Target, surface-adhesin protein E of Haemophilus influenzae: CSAQIQKAEQNDMKLAPPTDVRSGYIRLVKNVNYYIDSESIWVDNQEPQIVHFDAVVNLDKGLYVYPEPKRYARSVRQYKILNCANYHLTQVRTDFYDEFWGQGLRAAPKKQKKHTLSLTPDTTLYNAAQIICANYGKAFSVDKK

Starting nanobody: EVQLVESGGGLVQPGGSLRLSCAASGFTLDLNAMGWFRQAPGQEREFVAAISEDGSYTDYSDSAEGRFTISRDNAKNTVYLQMNSLKPEDTGVYFCARGLILDEDGGPDVWGQGTQVTVSS

Co-folded model of the target and the binder:
Amino acid sequence: CSAQIQKAEQNDMKLAPPTDVRSGYIRLVKNVNYYIDSESIWVDNQEPQIVHFDAVVNLDKGLYVYPEPKRYARSVRQYKILNCANYHLTQVRTDFYDEFWGQGLRAAPKKQKKHTLSLTPDTTLYNAAQIICANYGKAFSVDKK
Amino acid sequence: EVQLVESGGGLVQPGGSLRLSCAASGFTLDLNAMGWFRQAPGQEREFVAAISEDGSYTDYSDSAEGRFTISRDNAKNTVYLQMNSLKPEDTGVYFCARGLILDEDGGPDVWGQGTQVTVSS
Repeated sequence: CSAQIQKAEQNDMKLAPPTDVRSGYIRLVKNVNYYIDSESIWVDNQEPQIVHFDAVVNLDKGLYVYPEPKRYARSVRQYKILNCANYHLTQVRTDFYDEFWGQGLRAAPKKQKKHTLSLTPDTTLYNAAQIICANYGKAFSVDKK
Repeated sequence: EVQLVESGGGLVQPGGSLRLSCAASGFTLDLNAMGWFRQAPGQEREFVAAISEDGSYTDYSDSAEGRFTISRDNAKNTVYLQMNSLKPEDTGVYFCARGLILDEDGGPDVWGQGTQVTVSS
């Protein structure tokens, strides 16, 4: 189902990413095409402090990632796991898509590494994590008294 | 507008050192892994180094390991490449890139214009 990624190369295919934010997407920084897909957020029933979500990047330049027929990606979807007990954020996988907003034909990189960040206060990702954890993730909530 | 601007390249003798800088604008570095790539004349661009969003993980090509150090200063929105023990084989144009995947096969989506490094006796 997914095409195997060729090595991504810089190219001259300029894209016009949408300026209006698609319903259900959250922009983290003004004038930056990096979003959280709020409809992708879910909590592992066995680990309520663990929140899964997707970050989506709309690209300014096309990446030729589909070898036959040759096509370019317009967006990237990054699959993330946030631990609300310790604010560790793991990027599990990144996929390329031929439409904006992480839609359309998916292409998966041949090689990629999972990595985990320890989010630090006063960074963009930390602030986003605080909001996500406050609304979705529960390290543990016995009751509200 | 998203931009990456490299600086610090130059002519150096074998065994010498250079420190490259990459100033980012139009986006916040702490959202993105960053990397350095290089291109010798007549060759394809090759991976040199990558650094995670918070700097906790780094990766290097075989040729860079042990000689080059990637670092970042998110407060200055800048990424660095410290290059030591330079060899003629390190000659090329060095590009800073915003990485979507922390890997040598990752897909950088933003590239700088590059800075020339020449190592010759």

The site spanned several target strands, nearby loops and the helical residues T124 and L125. The nanobody's CDR1 lay against target Y34 and T123 to L125, CDR2 against H115, L117 and S118, and CDR3 across a surface including L59, V76, F96 and P109.

Residues are numbered sequentially along each chain, without an antibody numbering scheme. Every structure and outcome here was predicted, and none was measured.

## Variant 1: I101T

In CDR3, I101T shortened a side chain that rested on target T94, F96, P109 and Q112. The variant ranked about level with the parent sequence, the best design so far, and was not kept. Threonine retained only the T94 contact, and the binder shifted. New framework contacts with target I5 and Q6 may have offset the loss.

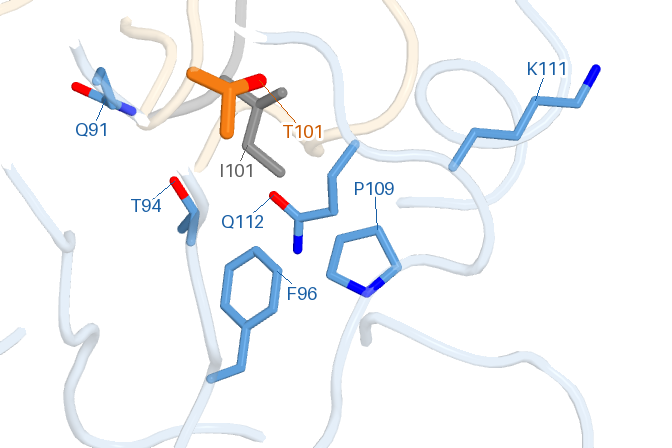
I101T, with the old side chain gray, the new one orange and target residues, including T94, F96, P109 and Q112, blue. These views use one predicted model apiece and draw its polar contacts as dashes; the text counts only contacts that most of the models share.

## Variant 2: D109V

D109V removed a CDR3 charge lying against target L59. The ranking hardly moved, and aspartate stayed. Valine still touched L59, and its backbone hydrogen-bonded to target N11, but the binder moved and lost contacts with target S118 and F96, suggesting an even trade.

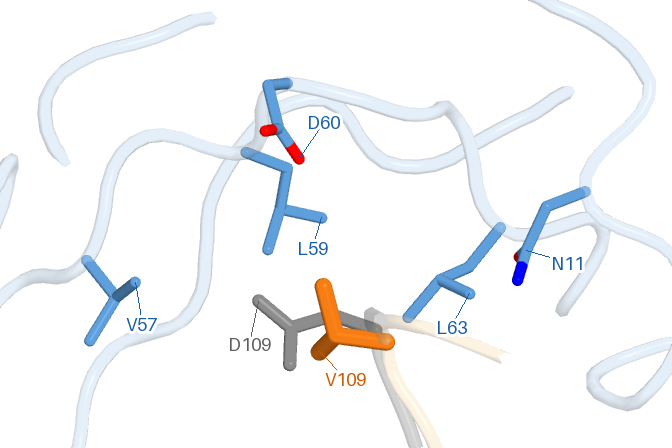
D109V beside target N11, V57 and L59.

## Variant 3: S52A

S52A deleted the hydroxyl of a CDR2 serine that only grazed target H115 and L117. It ranked alongside the parent sequence and was set aside. Alanine made the same marginal contacts, so the hydroxyl probably contributed little.

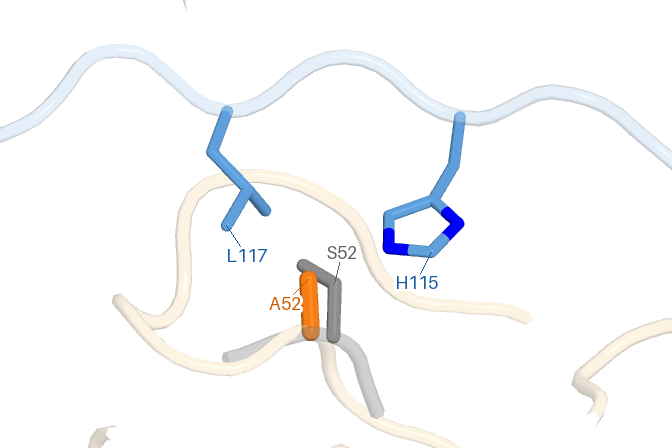
S52A near target H115 and L117.

## Variant 4: L31M

CDR1 residue L31, nestled against target Y34, T124 and L125, became methionine. This variant ranked lower and was dropped. It could not be placed reliably on the target. Methionine is also hydrophobic, but its flexible, unbranched chain may have fitted this patch less well.

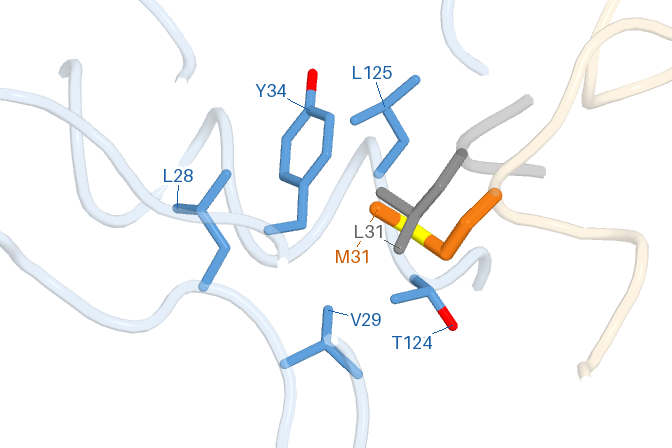
L31M with target Y34, T124 and L125.

## Variant 5: S52T

S52T added a methyl group to the binder serine at the edge of target H115 and L117. The rank was essentially unchanged, so serine remained. Threonine packed against both residues, yet with alanine and threonine equally tolerated, this position seemed to matter little.

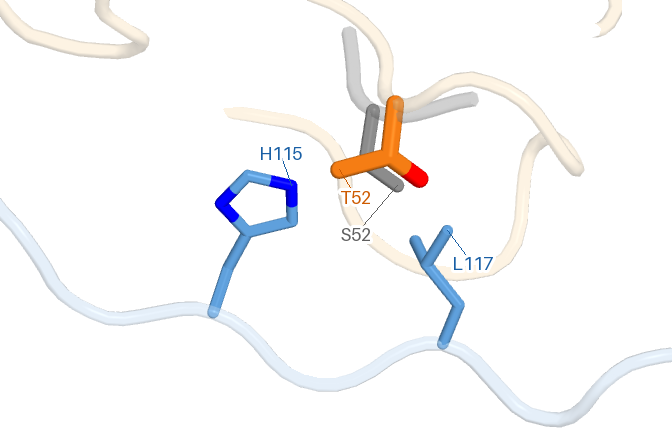
S52T beside target H115 and L117.

## Variant 6: D30S

D30S replaced a CDR1 aspartate that touched target T123 and hydrogen-bonded to both the backbone and side chain of T124. The mutation lowered the rank and was discarded. No dependable pose emerged; serine, shorter and uncharged, probably could not reproduce those bonds.

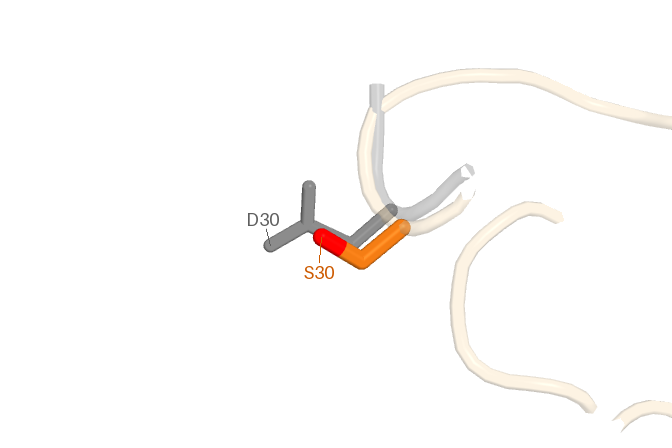
D30S, with the parent binder superposed on the variant's pose.

## Variant 7: D54H

In CDR2, D54H altered a residue that lay against target L117 and hydrogen-bonded to the S118 backbone. The variant ranked below the parent sequence, which was retained. Its placement was uncertain, but a bulky imidazole may be a poor substitute for a compact carboxylate next to the target backbone.

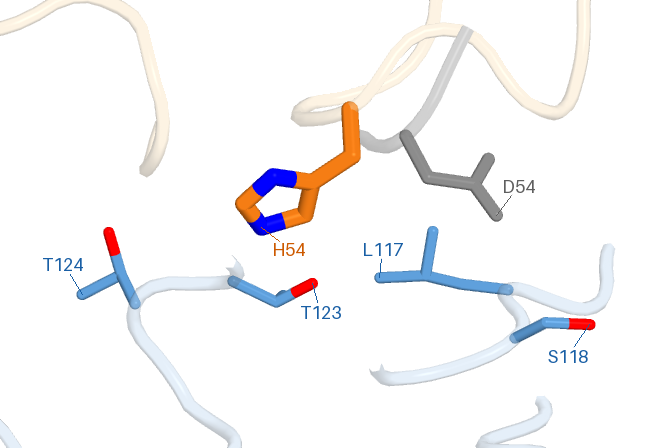
D54H near target L117, S118, T123 and T124.

## Variant 8: G99L

G99L gave a side chain to a CDR3 glycine that had no persistent target contact. It ranked far higher and became the parent sequence. Leucine made no steady contact either, although neighbouring binder L100 now reached target L59. The contacts hardly explain so large a gain; leucine may have restricted or supported the loop's conformation.

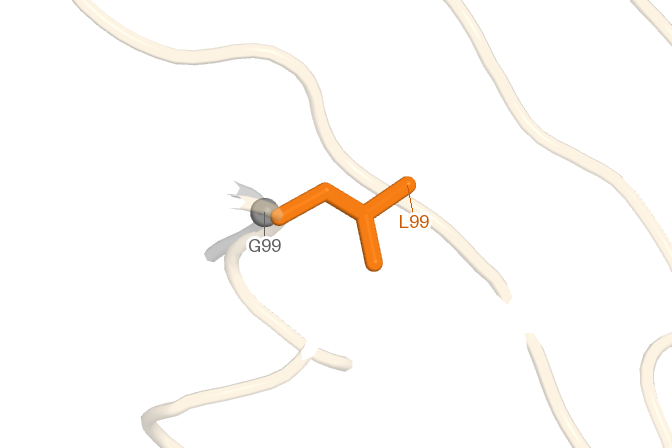
G99L, with no target residue near enough to be drawn.

## Variant 9: D105S

D105S neutralised a CDR3 residue that, in the new parent sequence, had no lasting target contact. The two designs ranked about equally, and the mutation was left behind. Serine merely brushed target I5 and K111, and a new salt bridge from binder R45 to target E9 brought no evident benefit.

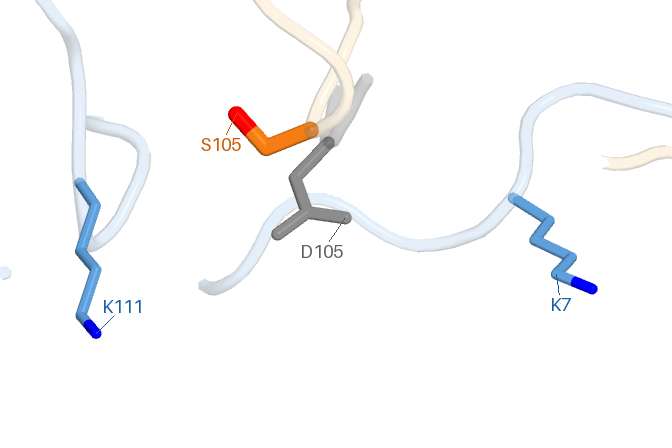
D105S near target K7 and K111.

## Variant 10: E53I

CDR2 residue E53, which hydrogen-bonded to target H115 and leaned on L117 and L125, became isoleucine. The variant ranked far lower and was rejected. Its pose was unresolved. An isoleucine side chain cannot hydrogen-bond, so the polar link to H115, or glutamate's longer reach, probably mattered despite the nearby leucines.

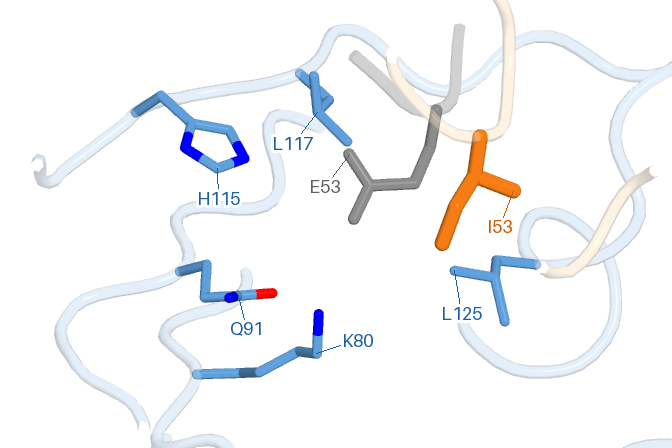
E53I among target K80, H115, L117 and L125.

## Variant 11: G107Y

G107Y placed an aromatic ring at a CDR3 position with no stable target contact. The result ranked higher, and the mutation joined G99L in the parent sequence. Tyrosine packed against target A8, F96 and P109, probably helping by covering more of the nonpolar patch already touched by binder I101.

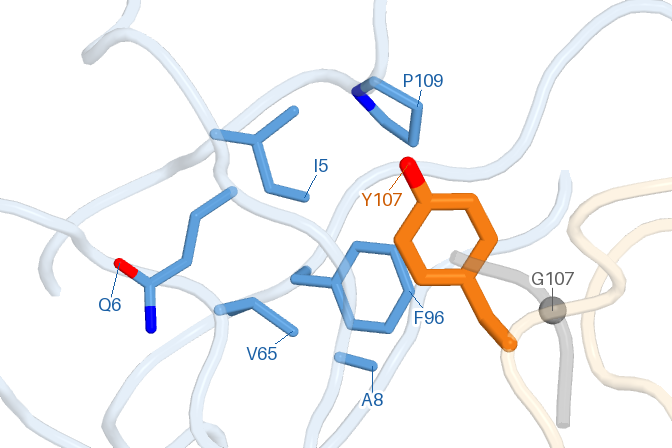
G107Y with target I5, A8, F96 and P109.

## Variant 12: N32I

N32I exchanged a polar CDR1 residue, lacking any consistent target contact, for a branched hydrophobic one. This raised the rank, and the mutation was carried forward. Isoleucine reached target Y34 and V57, plausibly extending the hydrophobic contact beside binder L31. Hydrogen bonds also appeared from the binder's V2 backbone to target D60 and from binder T28 to target T124.

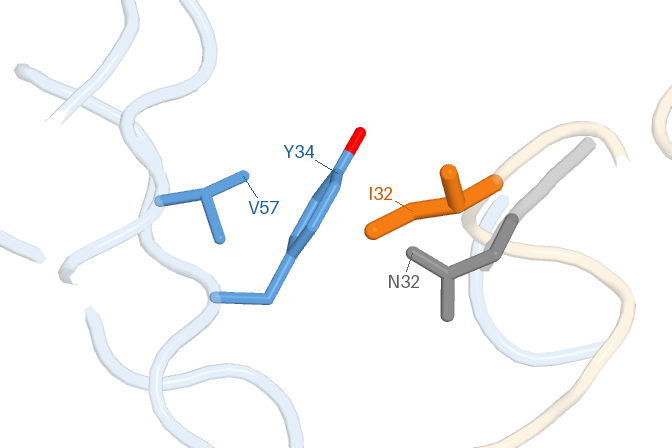
N32I beside target Y34 and V57.

## Variant 13: L31F

L31F enlarged the CDR1 leucine lying on target Y34, T124 and L125. It ranked lower, so leucine stayed. Phenylalanine kept those partners and added target V29 and V32, but binder I32 lost target Y34, and the hydrogen bonds from binder V2 and T28 disappeared. Together with L31M, this suggested that leucine's shape mattered more than hydrophobicity alone.

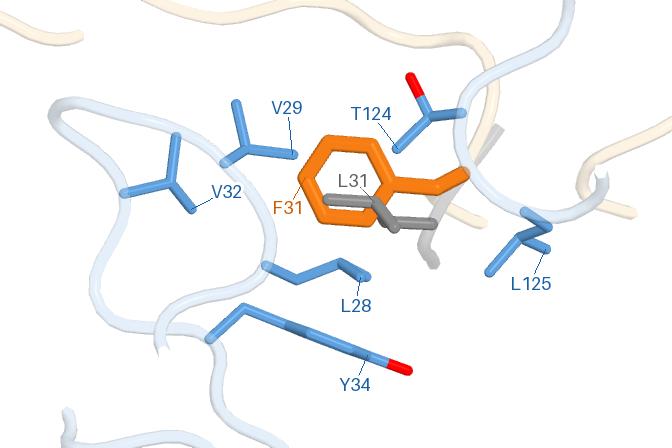
L31F among target V29, V32, Y34, T124 and L125.

## Variant 14: L99G

L99G restored glycine in place of the CDR3 leucine, which still had no steady target contact. The reversion ranked far lower and was not adopted. Glycine likewise lacked a partner, but the binder shifted, losing a hydrogen bond from its D30 to target T124 and the packing of its L31 on target Y34. These distant effects supported an indirect, structural role for leucine.

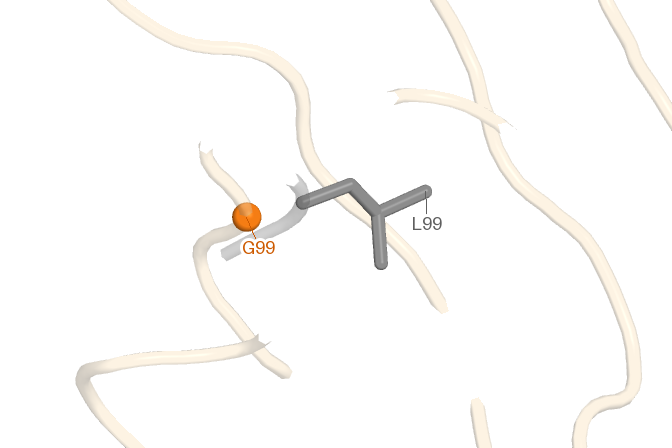
L99G, with no target residue within drawing distance.

## Variant 15: I101G

I101G removed the CDR3 side chain that contacted target T94, F96, P109 and Q112. The variant fell far below the parent sequence in rank and was discarded. Glycine only skimmed target Q91 and T94, probably leaving the nonpolar patch partly uncovered and the loop looser.

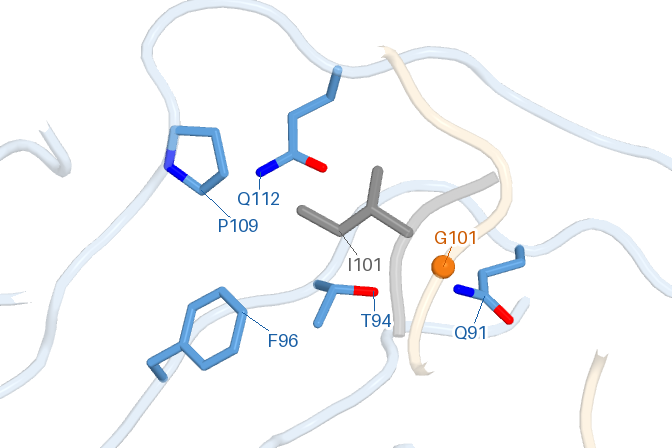
I101G near target Q91, T94, F96 and P109.

## Variant 16: I101T

I101T was made again, now alongside binder I32, L99 and Y107, with isoleucine still touching target T94, F96, P109 and Q112. This time it ranked far lower, and isoleucine was kept. Threonine again held only T94; the pose shifted, and binder I32 lost target Y34. The mutation had been neutral in variant 1, perhaps because the starting design had less to lose by shifting.

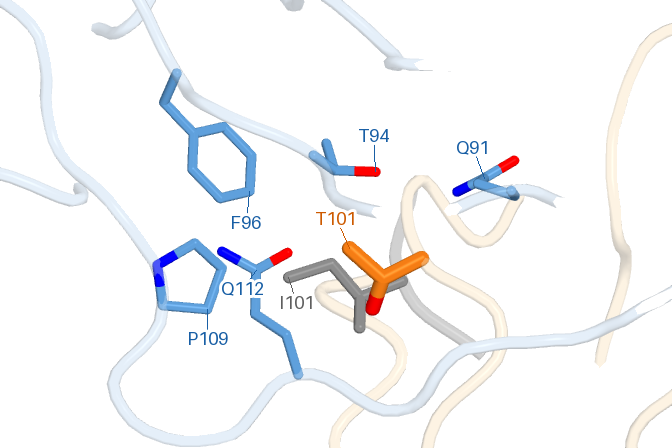
I101T beside target T94, F96, P109 and Q112.

## The resulting design

The best design carried N32I, G99L and G107Y. It ranked far higher than the starting nanobody, and its interface was predicted with confidence.

Final sequence: EVQLVESGGGLVQPGGSLRLSCAASGFTLDLIAMGWFRQAPGQEREFVAAISEDGSYTDYSDSAEGRFTISRDNAKNTVYLQMNSLKPEDTGVYFCARLLILDEDGYPDVWGQGTQVTVSS

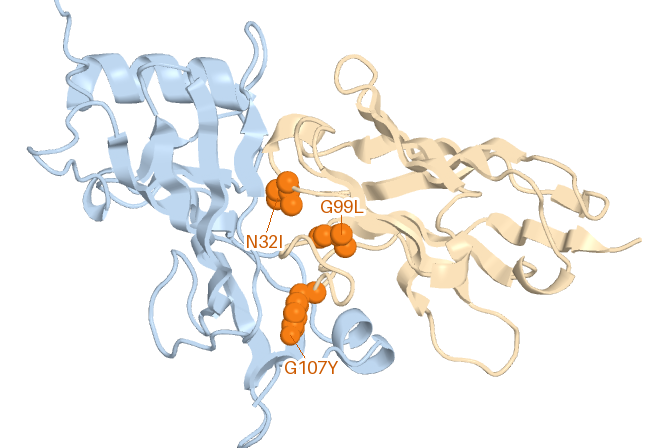
The final complex, with the target pale blue, the binder pale orange and the side chains introduced by N32I, G99L and G107Y as orange spheres.

For this target, the predictions favored a binder that covered two hydrophobic patches. Branched aliphatic side chains at binder 31 and 32 suited target Y34, V57 and L125, while isoleucine at binder 101 and tyrosine at 107 suited target F96 and P109. Binder L100, never varied, lay on target L59 and V76. Leucine at binder 99 was strongly preferred to glycine, apparently as support for CDR3.

The predictions also favored keeping three acidic hydrogen-bonding residues: binder D30 for target T124, binder E53 for target H115, and binder D54 for the target S118 backbone. The mutations tried at binder 52, 105 and 109 made little difference. The changes to avoid in the binder, on this computed evidence, were loss of those three carboxylates, methionine or phenylalanine at 31, glycine at 99, and a smaller residue at 101.